Biochemist: The target is the RlpA-like protein double-psi beta-barrel domain-containing protein from Polyporales.

Target sequence: MRFSAVIFAALSAATFGHAQTSFTGGEATFYVPSVGSCGFTNTDADFIVAVDVATITSFPGAGDDPTANPMCGLQMVVTGPDGKSVTVTVADTCPSCAPGSVELTPAAFLQLANLEVGIIPGISWTLIESDI

Starting minibinder sequence: DEEPDRELERLVERILDELGLDAEDRALMRAALPIIKKRYPNPGEDREKRKEALISFGRFVKEDRERRRRAQ

Modelled complex:
């Protein structure tokens, strides 16, 4: 007796590993962007964010090509300790950031604090899934 | 090394003068120095990138000040 068991498993969105979609208690600084790890060319006036290495390299679907990282191009809401927030696009990696800390362009940083502050402690961030 | 740091500090002063920025803007430009050095850590290989980043930030500071003045 031979079985040709063609089992079509129901397609489910495979989620291997734990996706970090929000964080609290990090720090935000500002930085001067250029060509970032996502391959975008950005300036100080764009609304972008550089994410810590641990978060972006462990994001589901991350591989050897940083420009293909699934976190690239996602929207993120960064909220300061006083409740001000800014929406930014993930465009880069911050090699020196602690887990959950970010670097913002000066234009985006200005939505949360004056540039003289330099470092904003106690920020949170949440990824926005694109849902149009 | 102290010489690359003094070069960046001299560049800050030149940018302030060329763009007509004031003493409050100096504090802002100087706050960017450790950030730029952190992003571009090699004073030899990154020398031109550091200068370009500082010049770009100076233009941003000038434009932000102009924007704030028009909003008054």
């Amino acid at each position: 007796m031979r079985f040709s068991a063609v089992i079509f498993a129901a397609l489910s969105a495979a989620t291997f590993g734990h996706a970090q979609t929000s964080f609290t208690g990090g720090e935000a600084t500002f930085y001067v962007p250029s060509v970032g790890s996502c391959g975008f060319t950005n300036t100080d006036a764009d609304f972008i964010v550089a994410v810590d290495v641990a978060t972006i390299t462990s994001f589901p679907g991350a591989g050897d090509d940083p420009t293909a990282n699934p976190m690239c191009g996602l929207q993120m809401v960064v909220t300061g300790p006083d409740g001000k927030s800014v929406t930014v696009t993930v465009a880069d990696t911050c090699p020196s950031c602690a887990p959950g800390s970010v670097e913002l362009t000066p234009a985006a940083f200005l939505q949360l604090a004056n540039l003289e502050v330099g470092i904003i402690p106690g920020i949170s961030w949440t990824l926005i899934e694109s849902d149009i | 090394d102290e010489e690359p740091d003094r070069e960046l500090e001299r560049l800050v002063e030149r940018i302030l003068d060329e763009l007509g920025l004031d003493a409050e803007d100096r504090a802002l430009m100087r706050a960017a120095l450790p950030i730029i050095k952190k992003r571009y850590p090699n004073p030899g290989e990154d020398r031109e990138k550091r200068k370009e980043a500082l010049i770009s930030f100076g233009r941003f500071v000038k434009e932000d000040r102009e924007r704030r003045r028009r909003a008054q």

Structural biologist: All structures and binding effects here are computed, and none has been checked by experiment.

Biochemist: What happens when the binder takes R39V and Y40N?

Structural biologist: Arg39, in binder helix 2, lies against target Tyr31 and forms salt bridges with Asp92 and Glu103. Binder loop residue Tyr40 grazes target Val32 and Ser34. Predicted binding is reduced, with no reliable bound arrangement. Valine cannot pair with those acids, a plausible cause, though the changes come together.

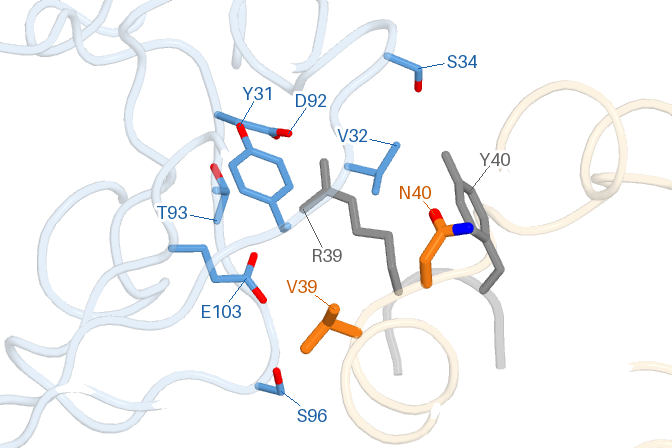
R39V and Y40N overlaid on the earlier pose near target Tyr31, Asp92 and Glu103, with old side chains gray, new ones orange and target residues blue. Throughout, dashed lines are the polar contacts of just the one model drawn; some don't hold up in repeat predictions, and the text doesn't count them.

Biochemist: What about I36T, Y40F and F60N?

Structural biologist: Binder Ile36 touches target Val32, which Tyr40 also skims. Phe60, in binder helix 3, meets target Asp44, Pro106, Ala107, Leu110 and Leu115. Predicted affinity decreases, and the binder's placement becomes uncertain. Polar threonine and asparagine probably suit these largely nonpolar surfaces poorly.

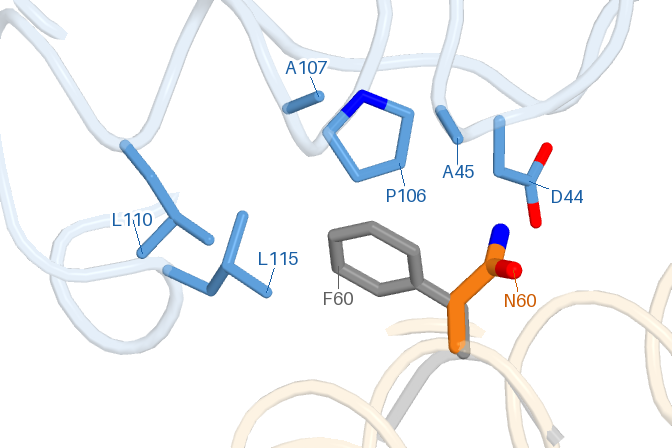
F60N overlaid on the earlier pose near target Pro106, Leu110 and Leu115.

Biochemist: And M29A, I35Y and R39K?

Structural biologist: Binder Met29 has no steady partner, Ile35 rests on target Phe30 and Tyr31, and binder Arg39 pairs with the acids. The combination is predicted to be damaging, leaving no dependable pose. Tyrosine may crowd its site, while lysine keeps the charge but may lack arginine's reach.

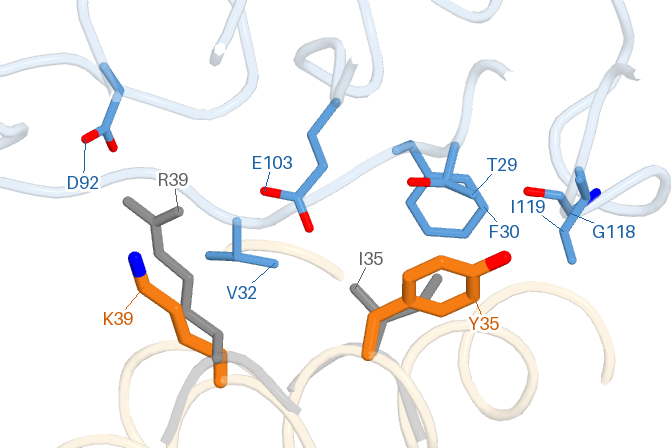
I35Y and R39K overlaid on the earlier pose near target Phe30, Asp92 and Glu103.

Biochemist: What does F60Y do alone?

Structural biologist: It adds a hydroxyl to the ring lying against target Pro106, Ala107 and Leu110. This is expected to reduce affinity. The new contacts cannot be assigned, but I suspect this mostly hydrophobic patch has little room for a polar group.

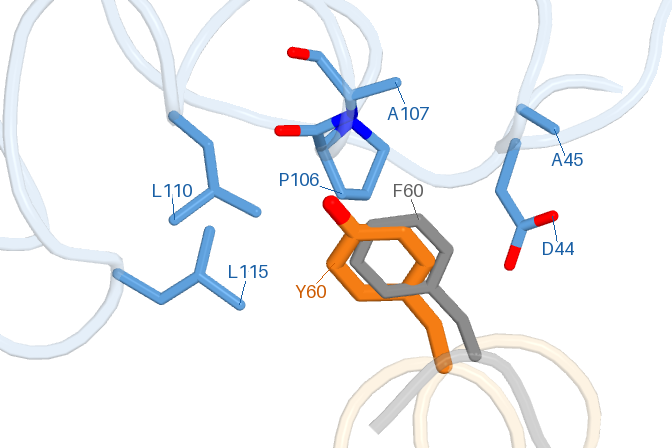
F60Y beside target Pro106, Ala107 and Leu110.

Biochemist: How does I35M fare?

Structural biologist: Binder Ile35 contacts target Phe30 and Tyr31. With methionine, predicted binding is essentially unchanged. It keeps the contact with Phe30 but not Tyr31, suggesting that a flexible hydrophobic chain is an adequate substitute. The change is not carried forward.

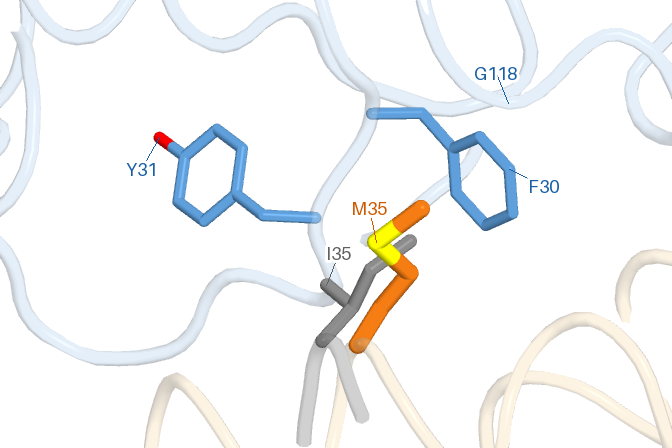
I35M beside target Phe30, Tyr31 and Gly118.

Biochemist: Suppose I35M comes with K38S and D64M?

Structural biologist: Besides Ile35's aromatic contacts, binder Lys38 touches and hydrogen-bonds to target Ser96, and binder Asp64 brushes target Leu110. The set is predicted to be tolerated, without a gain. On the target, Phe30 and Gly118 now meet binder Met35, Leu110 meets Met64, and Ser96 scarcely feels Ser38. Gains and losses may cancel. The starting design remains the current lead.

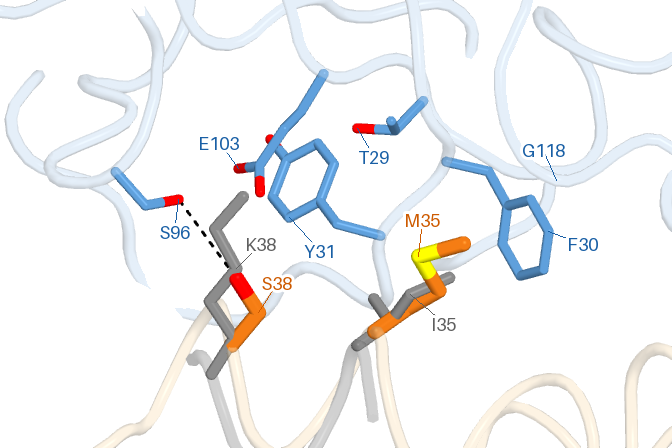
I35M and K38S near target Phe30, Ser96 and Gly118.

Biochemist: What about I35Y, N42D and D64I?

Structural biologist: Binder Ile35 sits on target Phe30 and Tyr31, binder Asn42 has no stable contact, and Asp64 just reaches target Leu110. Predicted affinity decreases, without a trustworthy pose. Both variants containing I35Y fare poorly, hinting that the ring is too bulky, but neither isolates it.

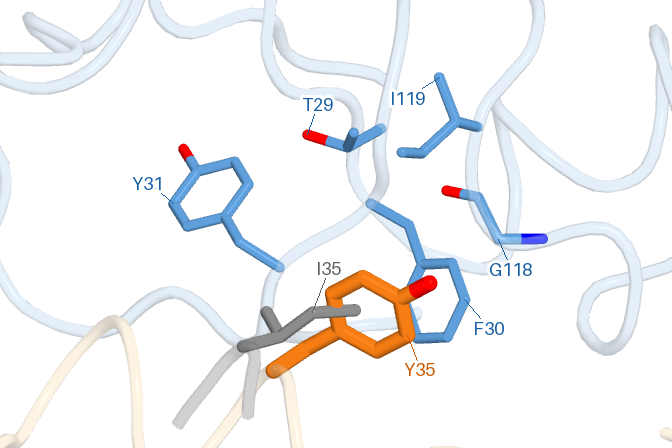
I35Y near target Phe30, Tyr31 and Ile119.

Biochemist: And A31L?

Structural biologist: Ala31, in binder helix 2, makes no lasting target contact. Predicted binding is improved, and this variant becomes the current lead. Leucine reaches target Phe30 and Glu116, apparently extending the interface over surface that alanine is too short to cover.

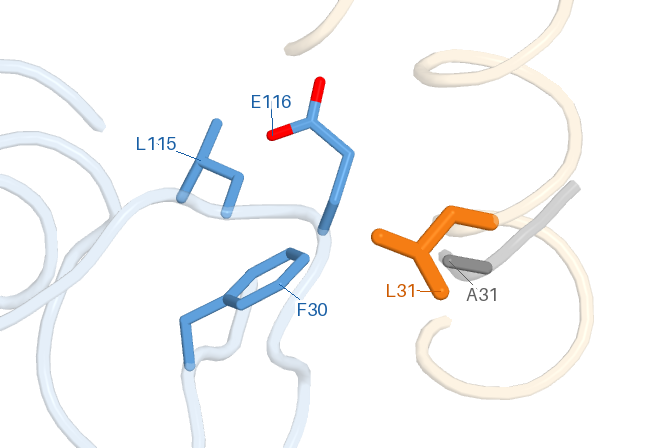
A31L beside target Phe30, Leu115 and Glu116.

Biochemist: What do S56A and D64E do on that background?

Structural biologist: In binder helix 3, Ser56 lightly touches target Asp44, and binder Asp64 does the same to target Leu110. The pair is expected to enhance affinity, and both changes are kept. Binder Ala56 remains marginal, while Glu64 settles against target Leu110. Glutamate's extra methylene may help, as may alanine's preference for helices; their shares are unresolved.

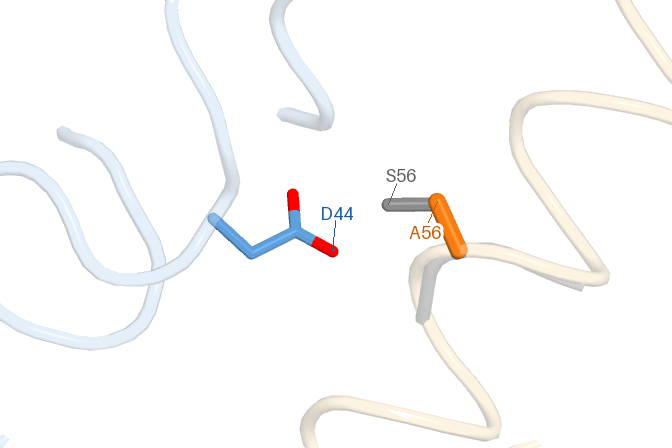
S56A beside target Asp44.

Biochemist: How about L31I, I35A and F57V?

Structural biologist: All three original binder residues touch target Phe30. Phe57, in binder helix 3, also contacts target Val32, Pro106 and Leu115, with a backbone hydrogen bond to Asp44. Predicted affinity decreases sharply, and no convincing complex emerges. Shrinking positions 35 and 57 probably hollows out the hydrophobic center.

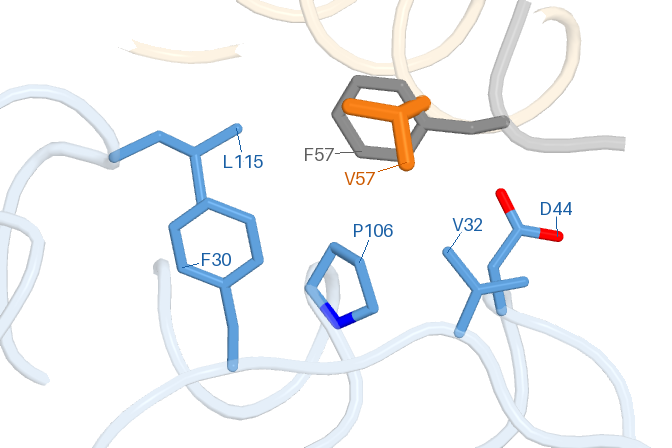
F57V among target Phe30, Val32, Pro106 and Leu115.

Biochemist: What happens with P4E, Y40N and N42D?

Structural biologist: Binder Pro4, in helix 1, and loop residue Asn42 lack steady contacts; in the current lead, Tyr40 hydrogen-bonds to target Ser34. Predicted binding is greatly improved, so all three are carried forward. None of the new residues holds onto the target, so contacts do not explain the gain. Y40N's presence here does suggest that R39V was the problem in their earlier pairing.

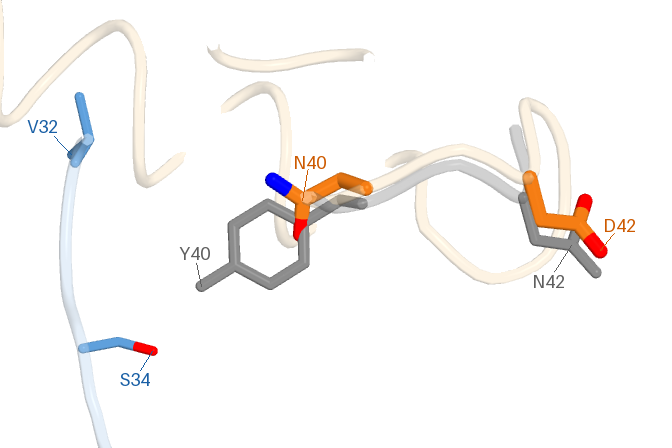
Y40N and N42D with target Val32 and Ser34.

Biochemist: And I36V, K38Q and R39Y?

Structural biologist: Binder Ile36 and Lys38 touch target Val32 and Ser96, respectively. Binder Arg39 now supplements its salt bridges with a hydrogen bond to the backbone of target Thr93. The variant is predicted to be severely damaging and cannot be placed reliably. Lost charge pairing is a likely contributor.

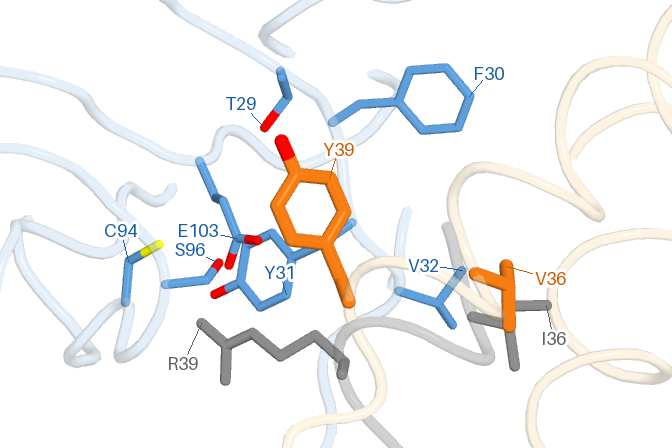
R39Y and I36V overlaid on the earlier pose near target Tyr31, Val32 and Glu103.

Biochemist: What about R30K, G44R and E63A?

Structural biologist: These binder positions, in helix 2, the loop and helix 3, have no persistent target partners. Predicted affinity increases, making this the current lead. The replacements make no steady contacts either, so the interface offers no direct explanation.

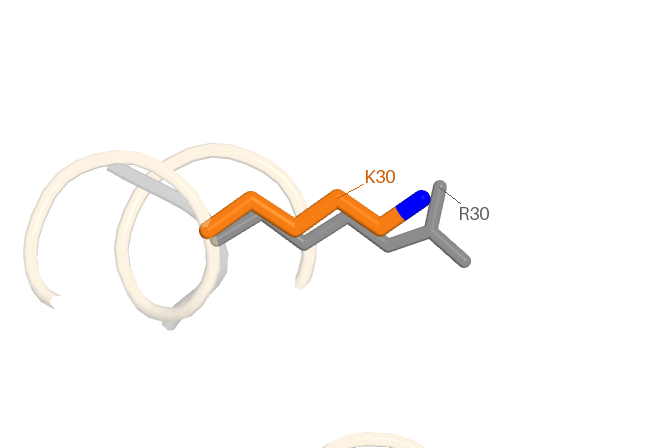
R30K, with no target residue near enough to draw.

Biochemist: How do L28R, L31H and I36V fare?

Structural biologist: Binder Leu28 lies against target Leu115 and Glu116, binder Leu31 against target Phe30 and Glu116, and binder Ile36 against target Val32. Predicted binding is greatly reduced, with no clear docking arrangement. Charged or polar replacements for the leucines may disrupt helix 2's hydrophobic face, and the shorter valine could contribute.

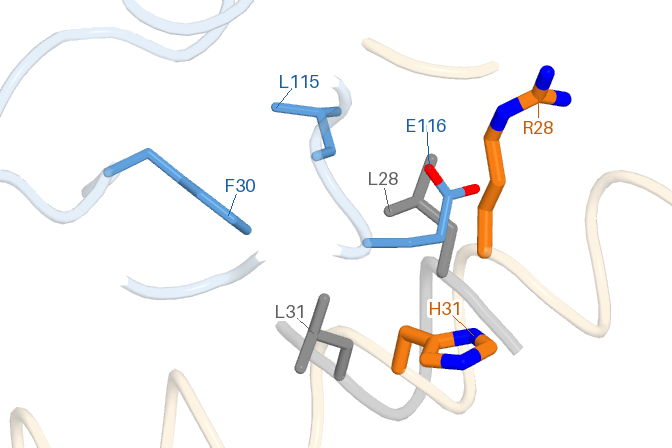
L31H and L28R near target Phe30, Leu115 and Glu116.

Biochemist: What do R39I, F57V and F60L do?

Structural biologist: They replace the binder's salt-bridging arginine and both rings flanking target Pro106. This is expected to reduce affinity substantially, and the bound position is unresolved. The new side chains are hydrophobic, but presumably supply neither the charge pairing nor the broad aromatic coverage.

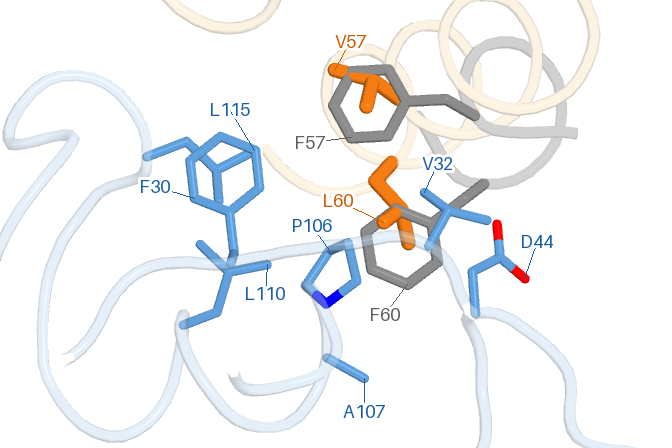
F60L and F57V near target Phe30, Pro106 and Leu110.

Biochemist: And F57K with F60R?

Structural biologist: Binder Phe57 covers target Phe30, Val32, Pro106 and Leu115; binder Phe60 covers target Asp44, Ala45, Pro106, Ala107 and Leu110. Predicted affinity decreases steeply, leaving no credible pose. Despite the nearby aspartate, burying positive charges on this mostly nonpolar surface is probably costly.

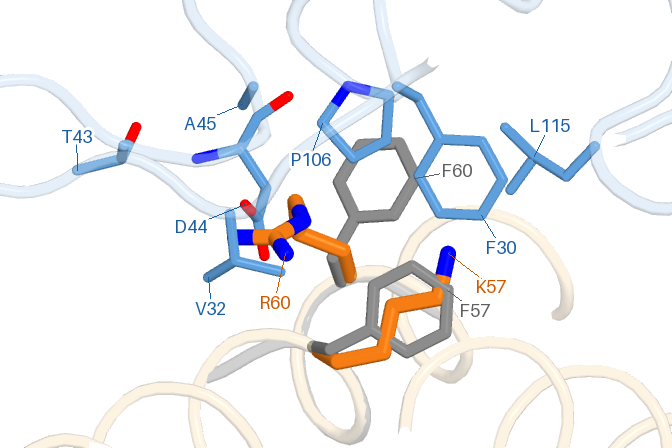
F60R and F57K overlaid on the earlier pose near target Phe30, Asp44 and Pro106.

Biochemist: What about I36Y, K38A and E64H?

Structural biologist: The original binder residues contact target Val32, Ser96 and Leu110, respectively. Together the changes are predicted to be highly damaging, and the new contacts are uncertain. Tyrosine may be too large beside Val32, although the other changes could also matter.

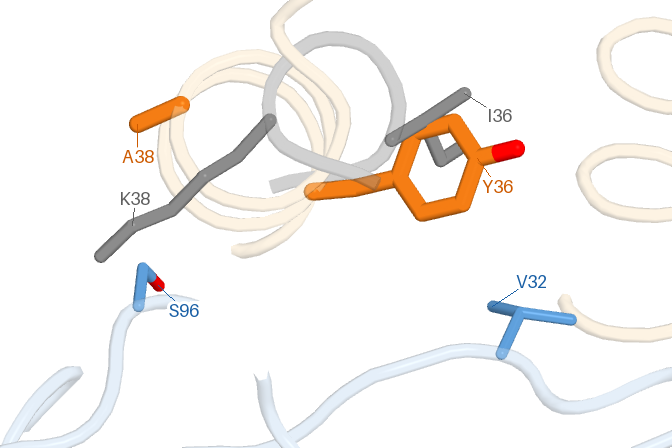
I36Y and K38A beside target Val32 and Ser96.

Biochemist: What happens with L31R and A56R?

Structural biologist: Binder Leu31 touches target Phe30 and Glu116, while binder Ala56 skims target Asp44. Predicted binding is markedly reduced. Binder Arg31 retains target Glu116 but loses Phe30, and binder Leu28 loses its own Glu116 contact. Binder Arg56 gains a hydrogen bond to the backbone of target Pro33, which seemingly cannot repay the lost packing.

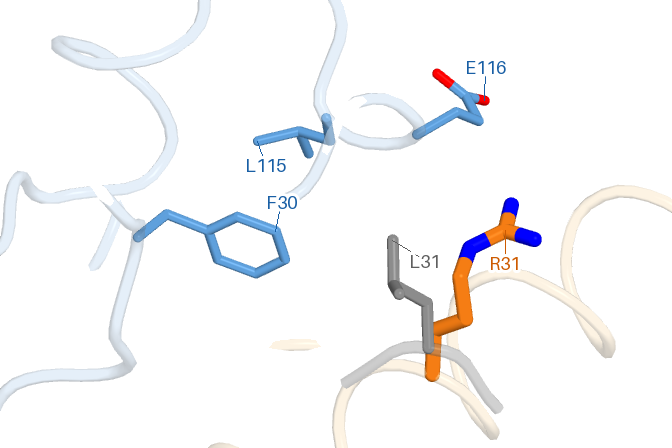
L31R near target Phe30, Leu115 and Glu116.

Biochemist: And R39Y alone?

Structural biologist: Binder Arg39 engages target Tyr31, Asp92, Glu103 and the Thr93 backbone. Predicted affinity decreases greatly, with no well-defined pose. This change suffices without I36V or K38Q, likely because a neutral ring cannot reproduce arginine's salt bridges and hydrogen-bond geometry.

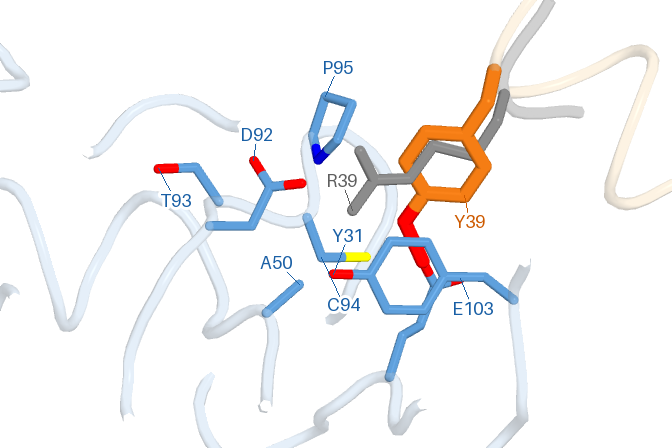
R39Y among target Tyr31, Asp92, Thr93 and Glu103.

Biochemist: Which design comes out best overall?

Structural biologist: The one carrying P4E, R30K, A31L, Y40N, N42D, G44R, S56A, E63A and D64E. Its predicted binding is greatly improved over the start, and its interface is modeled with confidence.

Final sequence: DEEEDRELERLVERILDELGLDAEDRALMKLALPIIKKRNPDPREDREKRKEALIAFGRFVKAERERRRRAQ

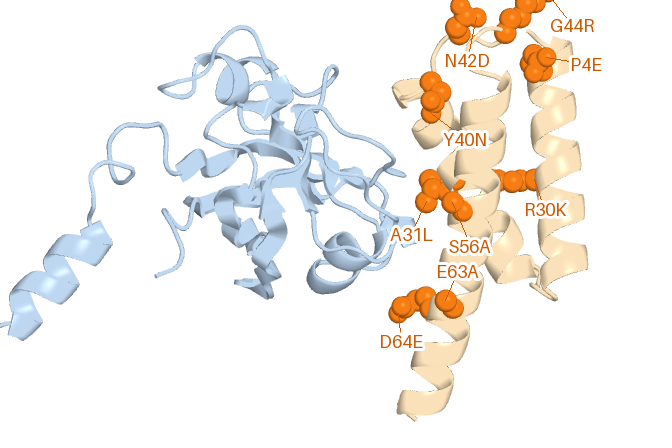
The final complex, with the target pale blue, the binder pale orange and side chains differing from the start as orange spheres.

Biochemist: So what does this target want from a binder?

Structural biologist: The predictions favor a hydrophobic face with a charged anchor beside it. The anchor is binder Arg39, paired with target Asp92 and Glu103; every variant replacing it fares worse, though only tyrosine is tried alone. Binder Phe57 and Phe60 cover the surface around target Pro106, and even an added hydroxyl is disfavored at position 60.

Along binder helix 2, they favor aliphatic side chains: Leu28 against target Leu115, Leu31 and Ile35 against target Phe30, and Ile36 against target Val32, which binder Ala53 also touches from helix 3. Leucine at 31 is the only gain traced to a single change. Methionine is tolerated at 35, and binder positions 38 and 64 show some latitude, with lysine and glutamate retained.

The combinations that include the loop changes are worth keeping, although contacts do not explain their predicted benefit. Judging mostly from combined changes, the things to avoid are removing the arginine, shrinking the central hydrophobic residues, putting tyrosine at 35 or 36, and introducing polar or charged groups at 28, 31, 57 or 60.